# Substitutions in a minibinder against a Pseudomonas AMP-binding protein

The starting design is a 72-residue minibinder with three helices. Its target is an AMP-binding protein, or possibly one domain of it, from an unclassified Pseudomonas. All structures and effects described here come from computational prediction, and real binding may differ.

Target sequence: AAGVGSDNIVPVCMERSVEMVVALLGIVHAGAAWLPLDPELPTTRLAFLIEDADAKVTLTQAQWLSRLPVGHQAWTLDALPQASA

Starting binder: MDEELYQKMVDAIKRMVKAGIINLDEMRRRIKRSREKILKVLKNHPEDYEAFEEQLELVMELLDEAREELKQ

In silico complex, binder last:
């Protein structure tokens, strides 16, 4: 966990939503930077951006998981409630 | 943007602040620093930079609105 947030870029492949905002703020809270990935972009374009950013993990939604490069680490936030806060 | 969605986003931010998960002033500072990091990555990708700036502007507006609503 230490060091994950200071220079890391975490792509966010989500449609505009409350989940998206929570993801962006969580990334920034951890000290990282977000990179938007339009889920409608061609897969080769998404892969290029992920590689160019040297991204270790992408936050996404279940419906967009198949859009991401094979083998790339992706996490989903689709079902996580904010009410616990 | 749908006004209902916008308000839901503002409400989520307010809940995070009330729960002590985030601090609005610290989030604004961190967002500004992250902009500098992203600009270096996106210097050769102007349309992707536009998307980032749109999301950044949205988040900054949401933080401002949440701050105003919390004053009430």
């Amino acid at each position: 966990a230490a060091g994950v947030g200071s220079d890391n870029i975490v792509p966010v492949c989500m449609e505009r939503s409350v989940e998206m905002v929570v993801a962006l703020l969580g990334i920034v809270h951890a000290g990282a930077a977000w990179l938007p990935l339009d889920p409608e972009l061609p897969t080769t374009r998404l892969a290029f951006l992920i590689e160019d950013a040297d991204a270790k993990v992408t936050l996404t939604q279940a419906q967009w998981l198949s859009r991401l490069p094979v083998g790339h680490q992706a996490w989903t936030l689709d079902a996580l409630p904010q009410a616990s806060a | 943007m749908d006004e209902e969605l916008y308000q839901k986003m503002v409400d989520a931010i307010k809940r995070m602040v009330k729960a002590g998960i985030i601090n609005l002033d610290e989030m604004r500072r961190r967002i500004k620093r992250s902009r500098e990091k992203i600009l270096k990555v996106l210097k050769n990708h102007p349309e992707d930079y536009e998307a980032f700036e749109e999301q950044l502007e949205l988040v900054m507006e949401l933080l401002d609105e949440a701050r105003e609503e919390l004053k009430q």

The binder's first helix lays L5, M9, I13 and M16 along the target surface running from R16 to L25. In the second helix, M27, R30 and I31 gather around target V28, while S34, I38, V41 and L42 cover a mostly nonpolar patch formed by target strand residues I9, A33, W34 and L35. Binder H45, in the following loop, hydrogen-bonds to target D52. In the third helix, E47 and D48 form salt bridges with target R45, and F52, Q55 and L56 surround target W34.

Each design is made from the best design so far and compared with it.

## R15E/L42V

The predicted verdict on R15E/L42V is neutral for binding. Binder position 15 has no lasting target contact with either charge. The shorter V42 only grazes target L35, where leucine rested, while binder A51 picks up target P36. Full contact from position 42 seems dispensable, and the starting design stays.

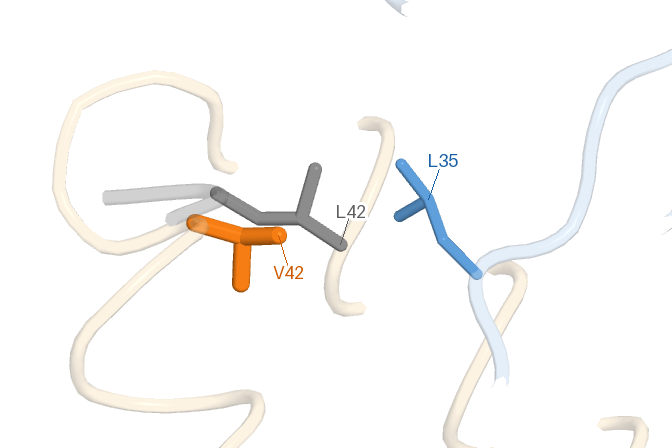
L42V beside target L35, with the old side chain in gray, the new one in orange and target residues in blue. The close-ups each come from a single predicted structure, whose polar contacts are dashed; only those that persist from model to model count as bonds in the text.

## L5V/I38W/L42M

The binder bearing L5V/I38W/L42M is predicted to perform like the starting design. V5 lets go of target R16 and S17, while M42 keeps target L35. W38 gives up target I9 and L35 but retains A33 and hydrogen-bonds to the W34 backbone. Gains and losses may cancel, and nothing is kept.

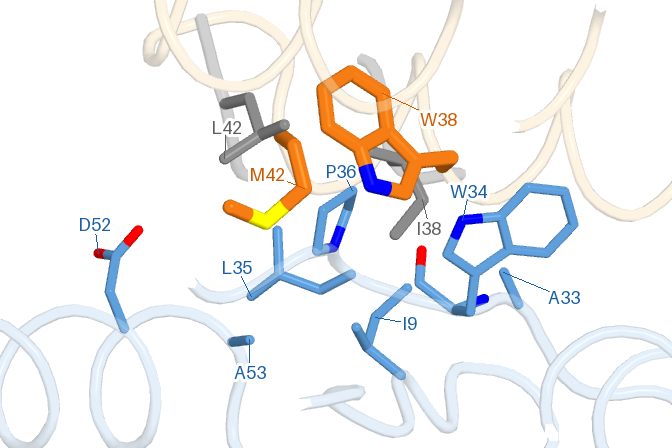
I38W and L42M near target I9, A33, W34 and L35.

## I13L/L56F

With I13L/L56F in place, predicted binding stays level. In the first helix, L13 holds target L25 but loses V21. In the third, F56 loses the contact leucine made with target W34. Both side chains remain hydrophobic, and the reshaping appears tolerated, but it is not carried forward.

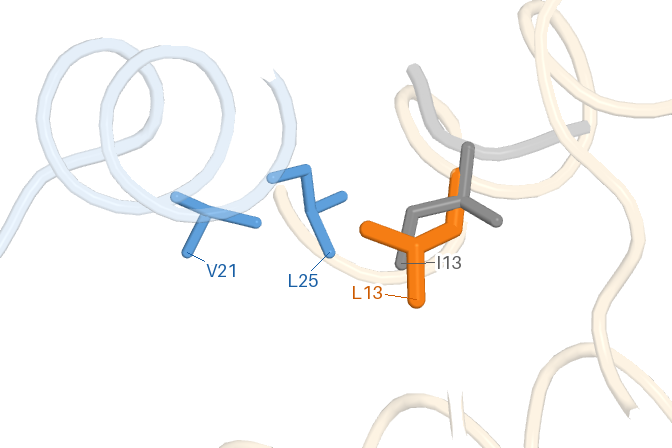
I13L beside target V21 and L25.

## A51Q/F52L

A51Q/F52L leaves predicted binding flat. Q51 merely brushes target P36, L37 and D38. L52 stays against target P36 but no longer reaches W34, which suggests that a smaller hydrophobic side chain can do much of phenylalanine's job. The starting design remains the reference.

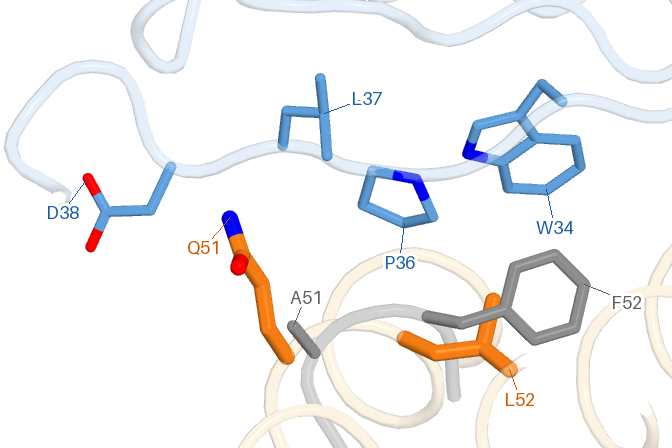
F52L and A51Q near target W34, P36, L37 and D38.

## M16E/I21L/D48F

The M16E/I21L/D48F variant is modelled as neither a stronger nor a weaker binder. E16 loosens methionine's contact with target L25, while binder L21, in a loop, gains a backbone hydrogen bond to target H29. F48 trades the salt bridge with target R45 for nonpolar contact with L41 and keeps L49. Position 48 apparently need not be acidic, though this design is not retained.

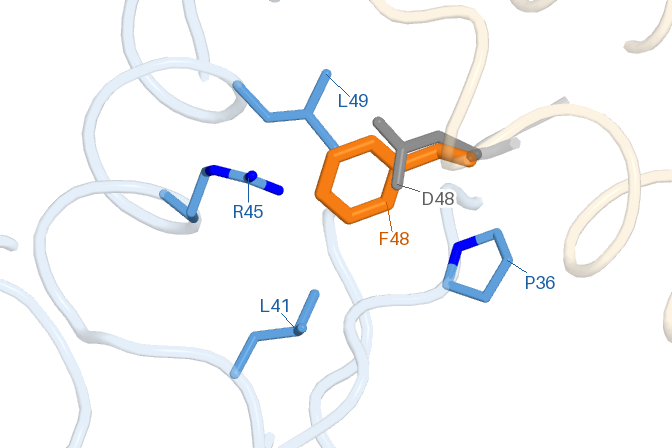
D48F among target P36, L41, R45 and L49.

## M27F/Q55L/L56F

Computationally, the binder carrying M27F/Q55L/L56F binds comparably to the starting design, which stays. F27 covers target L25, V28 and H29 as methionine did, and F56 only skims target W34. L55 cannot make glutamine's hydrogen bond to W34, but it extends to target M20 and L24, so hydrophobic contact may compensate.

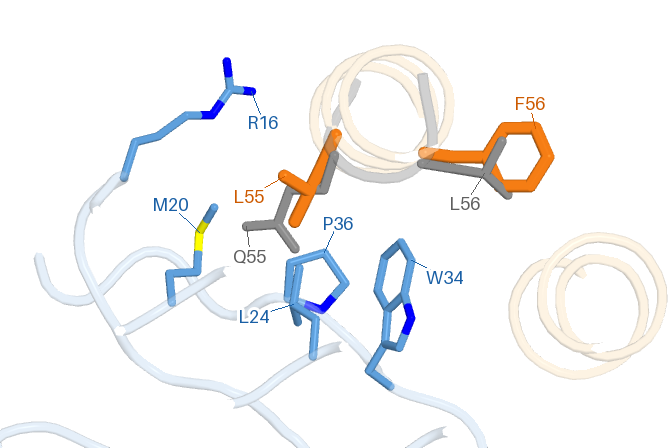
Q55L and L56F near target M20, L24, W34 and P36.

## M16S/Q55R

M16S/Q55R is predicted to destabilize binding and is dropped. The small S16 hardly reaches target L25. R55 loses both the hydrogen bond and the packing with target W34, and it brings a positive charge close to target R16. Repulsion is a plausible cause, although the serine may contribute.

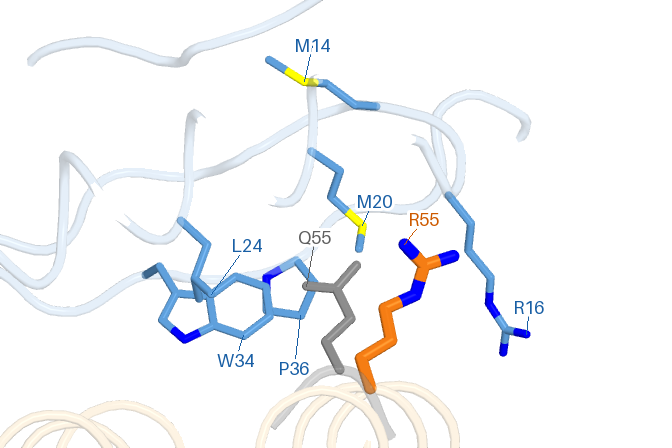
Q55R near target R16, W34 and P36.

## S34A/E47D

The binder bearing S34A/E47D outperforms the starting design in the prediction and becomes the best design so far. A34 sits against target A33, as serine did. Alanine favors a helix and has no hydroxyl to bury, which may suit this nonpolar spot. The shorter D47 loses the salt bridge with target R45, while binder R30 gains packing with target H29 and binder A51 with target P36. The contacts alone do not explain the gain, and neither substitution can claim it.

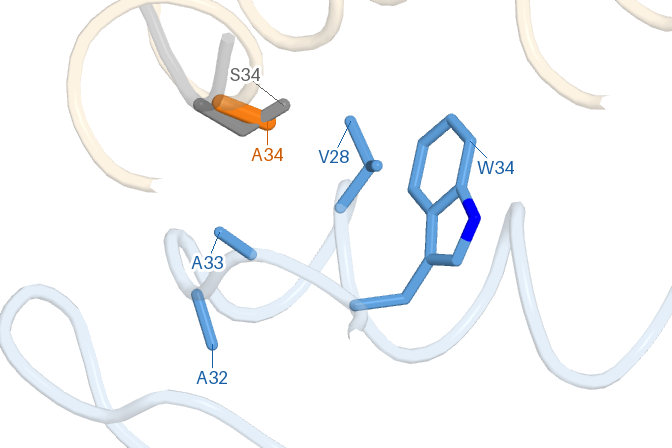
S34A beside target V28, A32, A33 and W34.

## L5M/I31R

With L5M/I31R in place, predicted binding falls, so both are discarded. M5 keeps target S17 but loses R16. In the second helix, R31 abandons target V28, which isoleucine covered. A long, charged side chain is probably a poor partner for that valine, though the two losses cannot be separated.

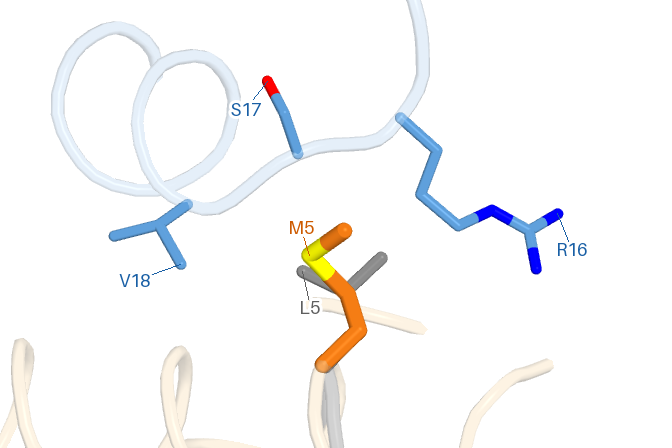
L5M near target R16, S17 and V18.

## M1E/I13F

M1E/I13F sends predicted binding down and is set aside. At the binder's N-terminus, E1 loses methionine's contact with target R16 and forms no salt bridge in return. F13 still meets target V21 and L25. The lost contact or the ring's extra bulk could be responsible.

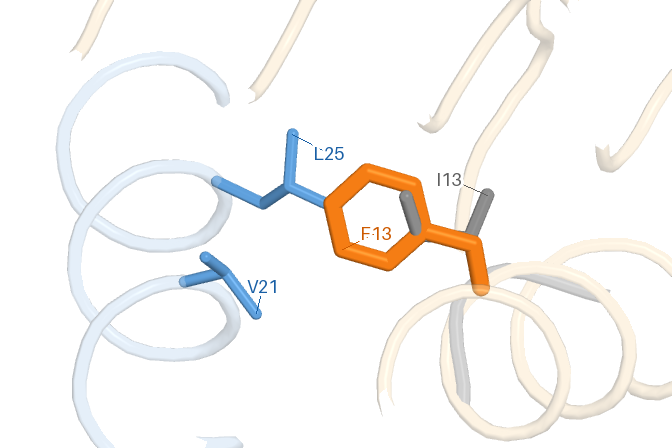
I13F against target V21 and L25.

## R15T/R30K/Q55R

The R15T/R30K/Q55R variant is expected to be the weaker binder and is not kept. T15 gives up only a glancing contact with target L80. K30 preserves the hydrogen bond to the target H29 backbone but loses packing with that residue. R55 keeps its nonpolar neighbors, yet again loses the bond to target W34 and approaches target R16. The recurrence strengthens the suspicion that a positive charge fits badly here.

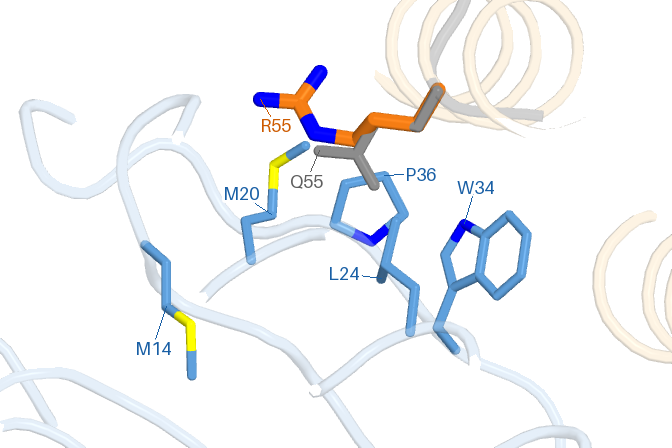
Q55R among target M20, L24, W34 and P36.

## L42I/H45W/F52G

Computationally, the binder carrying L42I/H45W/F52G binds far less favorably than the best design so far, and it is dropped. I42 scarcely meets target L35. W45 keeps a hydrogen bond to target D52 and spreads onto L35 and F48, but loses histidine's bond to target R45. G52 leaves target W34 and nearly leaves P36. Glycine removes a large hydrophobic surface and tends to weaken helices, making it a likely contributor.

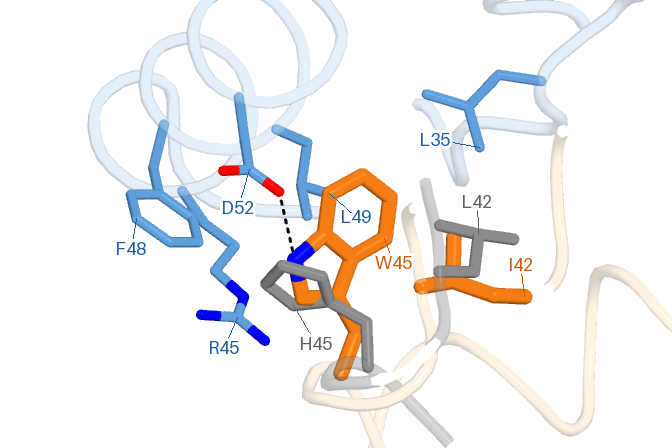
H45W and L42I near target L35, R45, F48, L49 and D52.

## M27S/H45S/F52R

The predicted verdict on M27S/H45S/F52R is destabilizing, and none is retained. S27 has only faint contact with target L25 and H29. S45 loses histidine's hydrogen bonds to target R45 and D52, along with its contact with L49. Binder R52 keeps target P36 but loses W34. Contacts thin at every changed site, so the cost may be shared.

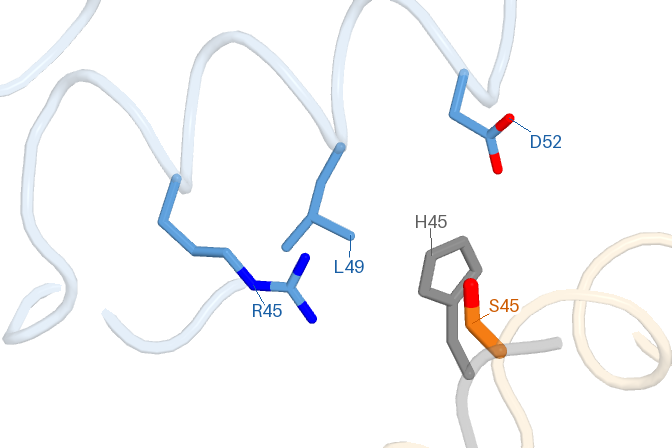
H45S near target R45, L49 and D52.

## L5A/A34E

The binder bearing L5A/A34E is predicted to underperform the best design so far and is discarded. A5 loses target R16 and S17, though a design with V5 did so without a net penalty. E34 touches target A32 and A33, putting a carboxylate against residues with no charge to balance it. Binder D48 also loses its salt bridge with target R45. Position 34 may prefer to stay small and uncharged.

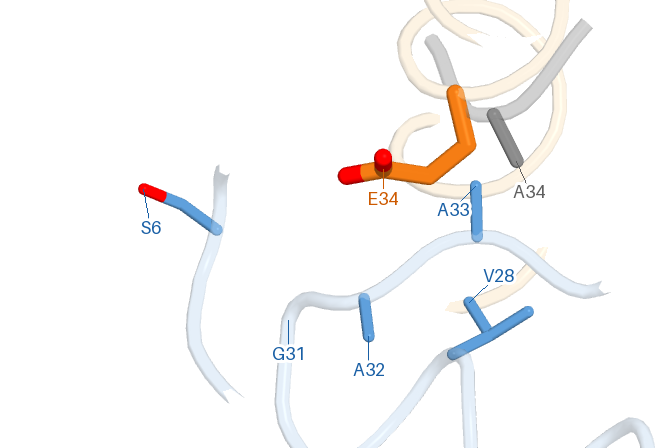
A34E near target G31, A32 and A33.

## I38K/F52H

With I38K/F52H in place, modelled binding falls, and the pair is left behind. K38 hydrogen-bonds to the target W34 backbone but loses I9 and L35. H52 keeps target W34 and P36 with a more polar ring. Tryptophan made similar contacts at position 38 without a net loss, so added polarity over this hydrophobic patch may matter more than the particular contacts.

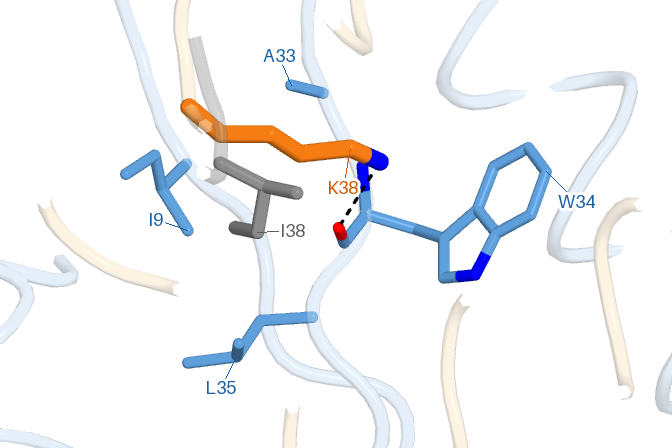
I38K beside target I9, A33, W34 and L35.

## V41F/N44K

V41F/N44K sends predicted binding up, and this becomes the best design so far. At the end of the second helix, F41 keeps valine's contacts with target I9 and A53 and adds L35 and D52, although binder L42 loses L35. K44 forms a salt bridge with target D52, where asparagine had no lasting contact. Fuller hydrophobic coverage and a complementary charge could both help, but their shares are unknown.

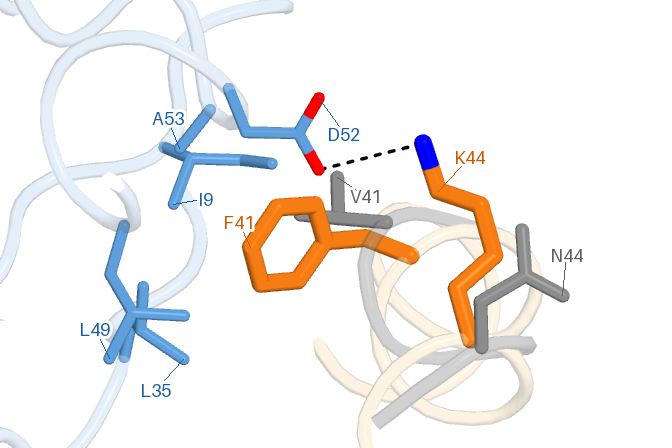
V41F and N44K near target I9, L35, D52 and A53.

## K8E/D48A/K71N

Built on that design, the K8E/D48A/K71N variant is predicted to be the stronger binder and takes over as the best design so far. Binder position 8 only brushes target V18 before and after, and position 71 stays clear of the target. D48 had been lying against target L35 and L49 without a salt bridge, whereas A48 lightly touches target L35 and P36. Binder D47 now pairs with target R45. Removing an unpaired charge from nonpolar surroundings may help, as may the new pairing, but no substitution is isolated.

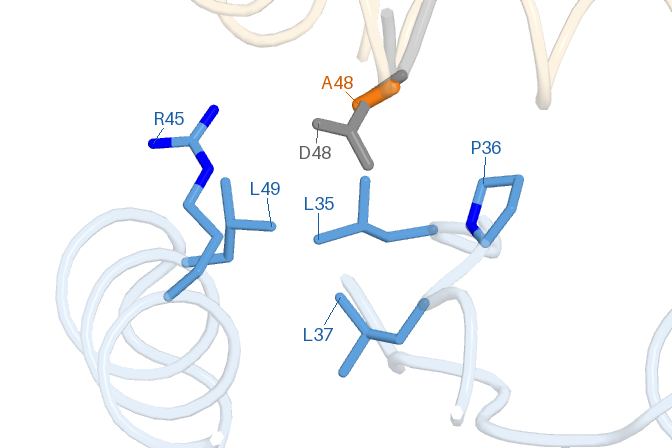
D48A near target L35, P36, R45 and L49.

## M27Q/L56A

Computationally, the binder carrying M27Q/L56A binds comparably to the best design so far, which stays. Q27 gives up target V28 and H29 but keeps L25 and hydrogen-bonds to its backbone, perhaps an even trade. A56 still touches target W34, suggesting that position 56 needs little bulk.

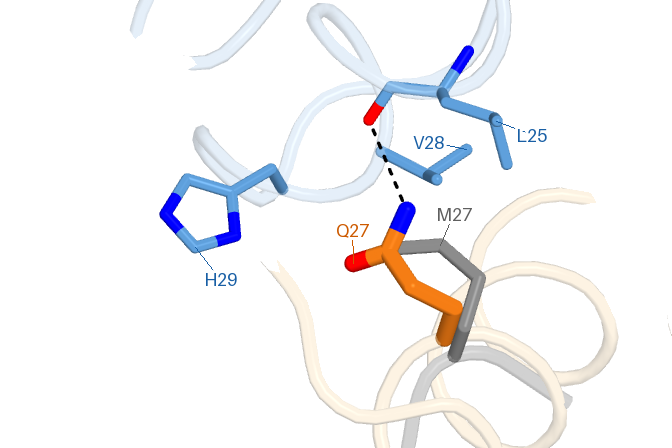
M27Q beside target L25, V28 and H29.

## E8K/R15K/F52Y

E8K/R15K/F52Y is predicted to be neutral for binding and is not adopted. K8 and K15 make only marginal contacts, with target V18 and with target S84 and A85 respectively. Y52 preserves the ring's contacts with target W34 and P36. Restoring K8 at no apparent cost hints that K8E mattered little in the earlier gain.

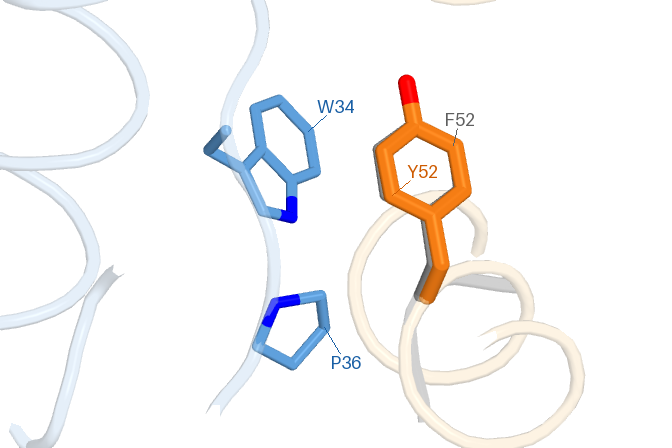
F52Y against target W34 and P36.

## The final design

The best design overall carries K8E/S34A/V41F/N44K/E47D/D48A/K71N. It is predicted to bind far better than the starting design, and its modelled interface is confident.

Final binder: MDEELYQEMVDAIKRMVKAGIINLDEMRRRIKRAREKILKFLKKHPDAYEAFEEQLELVMELLDEAREELNQ

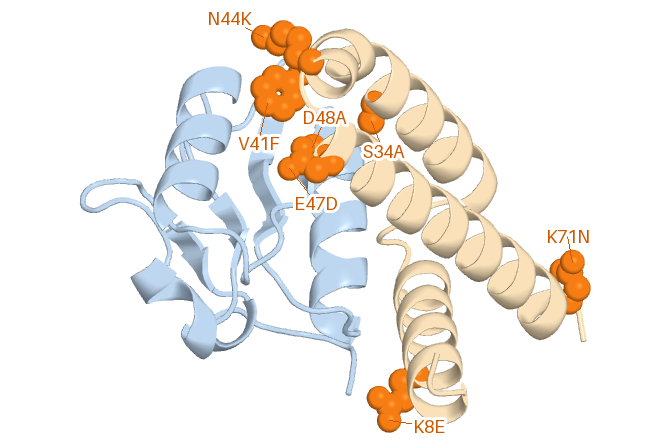
The final complex, with the target in pale blue, the binder in pale orange and side chains that differ from the start as orange spheres.

## What this target wants from a binder

Because the substitutions came in groups, these preferences are inferences. The predictions favor hydrophobic cover over target I9, W34, L35 and P36, supplied by binder I38, F41 and F52. Tyrosine or leucine is tolerated at 52, whereas designs with glycine, arginine or histidine there fare worse. Binder M1, L5, M9 and I13 cover target R16 through L25, and M27, R30 and I31 cover target V28 and H29. Small, uncharged alanine appears to suit binder positions 34 and 48.

Charged and polar groups are favored where they find partners: binder K44 with target D52, binder D47 with target R45, and binder H45 with both. Glutamine or leucine fits binder position 55, beside target W34, while positions 8, 15 and 56 seem permissive.

The predictions argue against a positive charge at binder position 55 near target R16, against charges at 31, 34 or 38 on the nonpolar face, and against giving up the hydrophobic side chain at 52 or the hydrogen bonds of H45.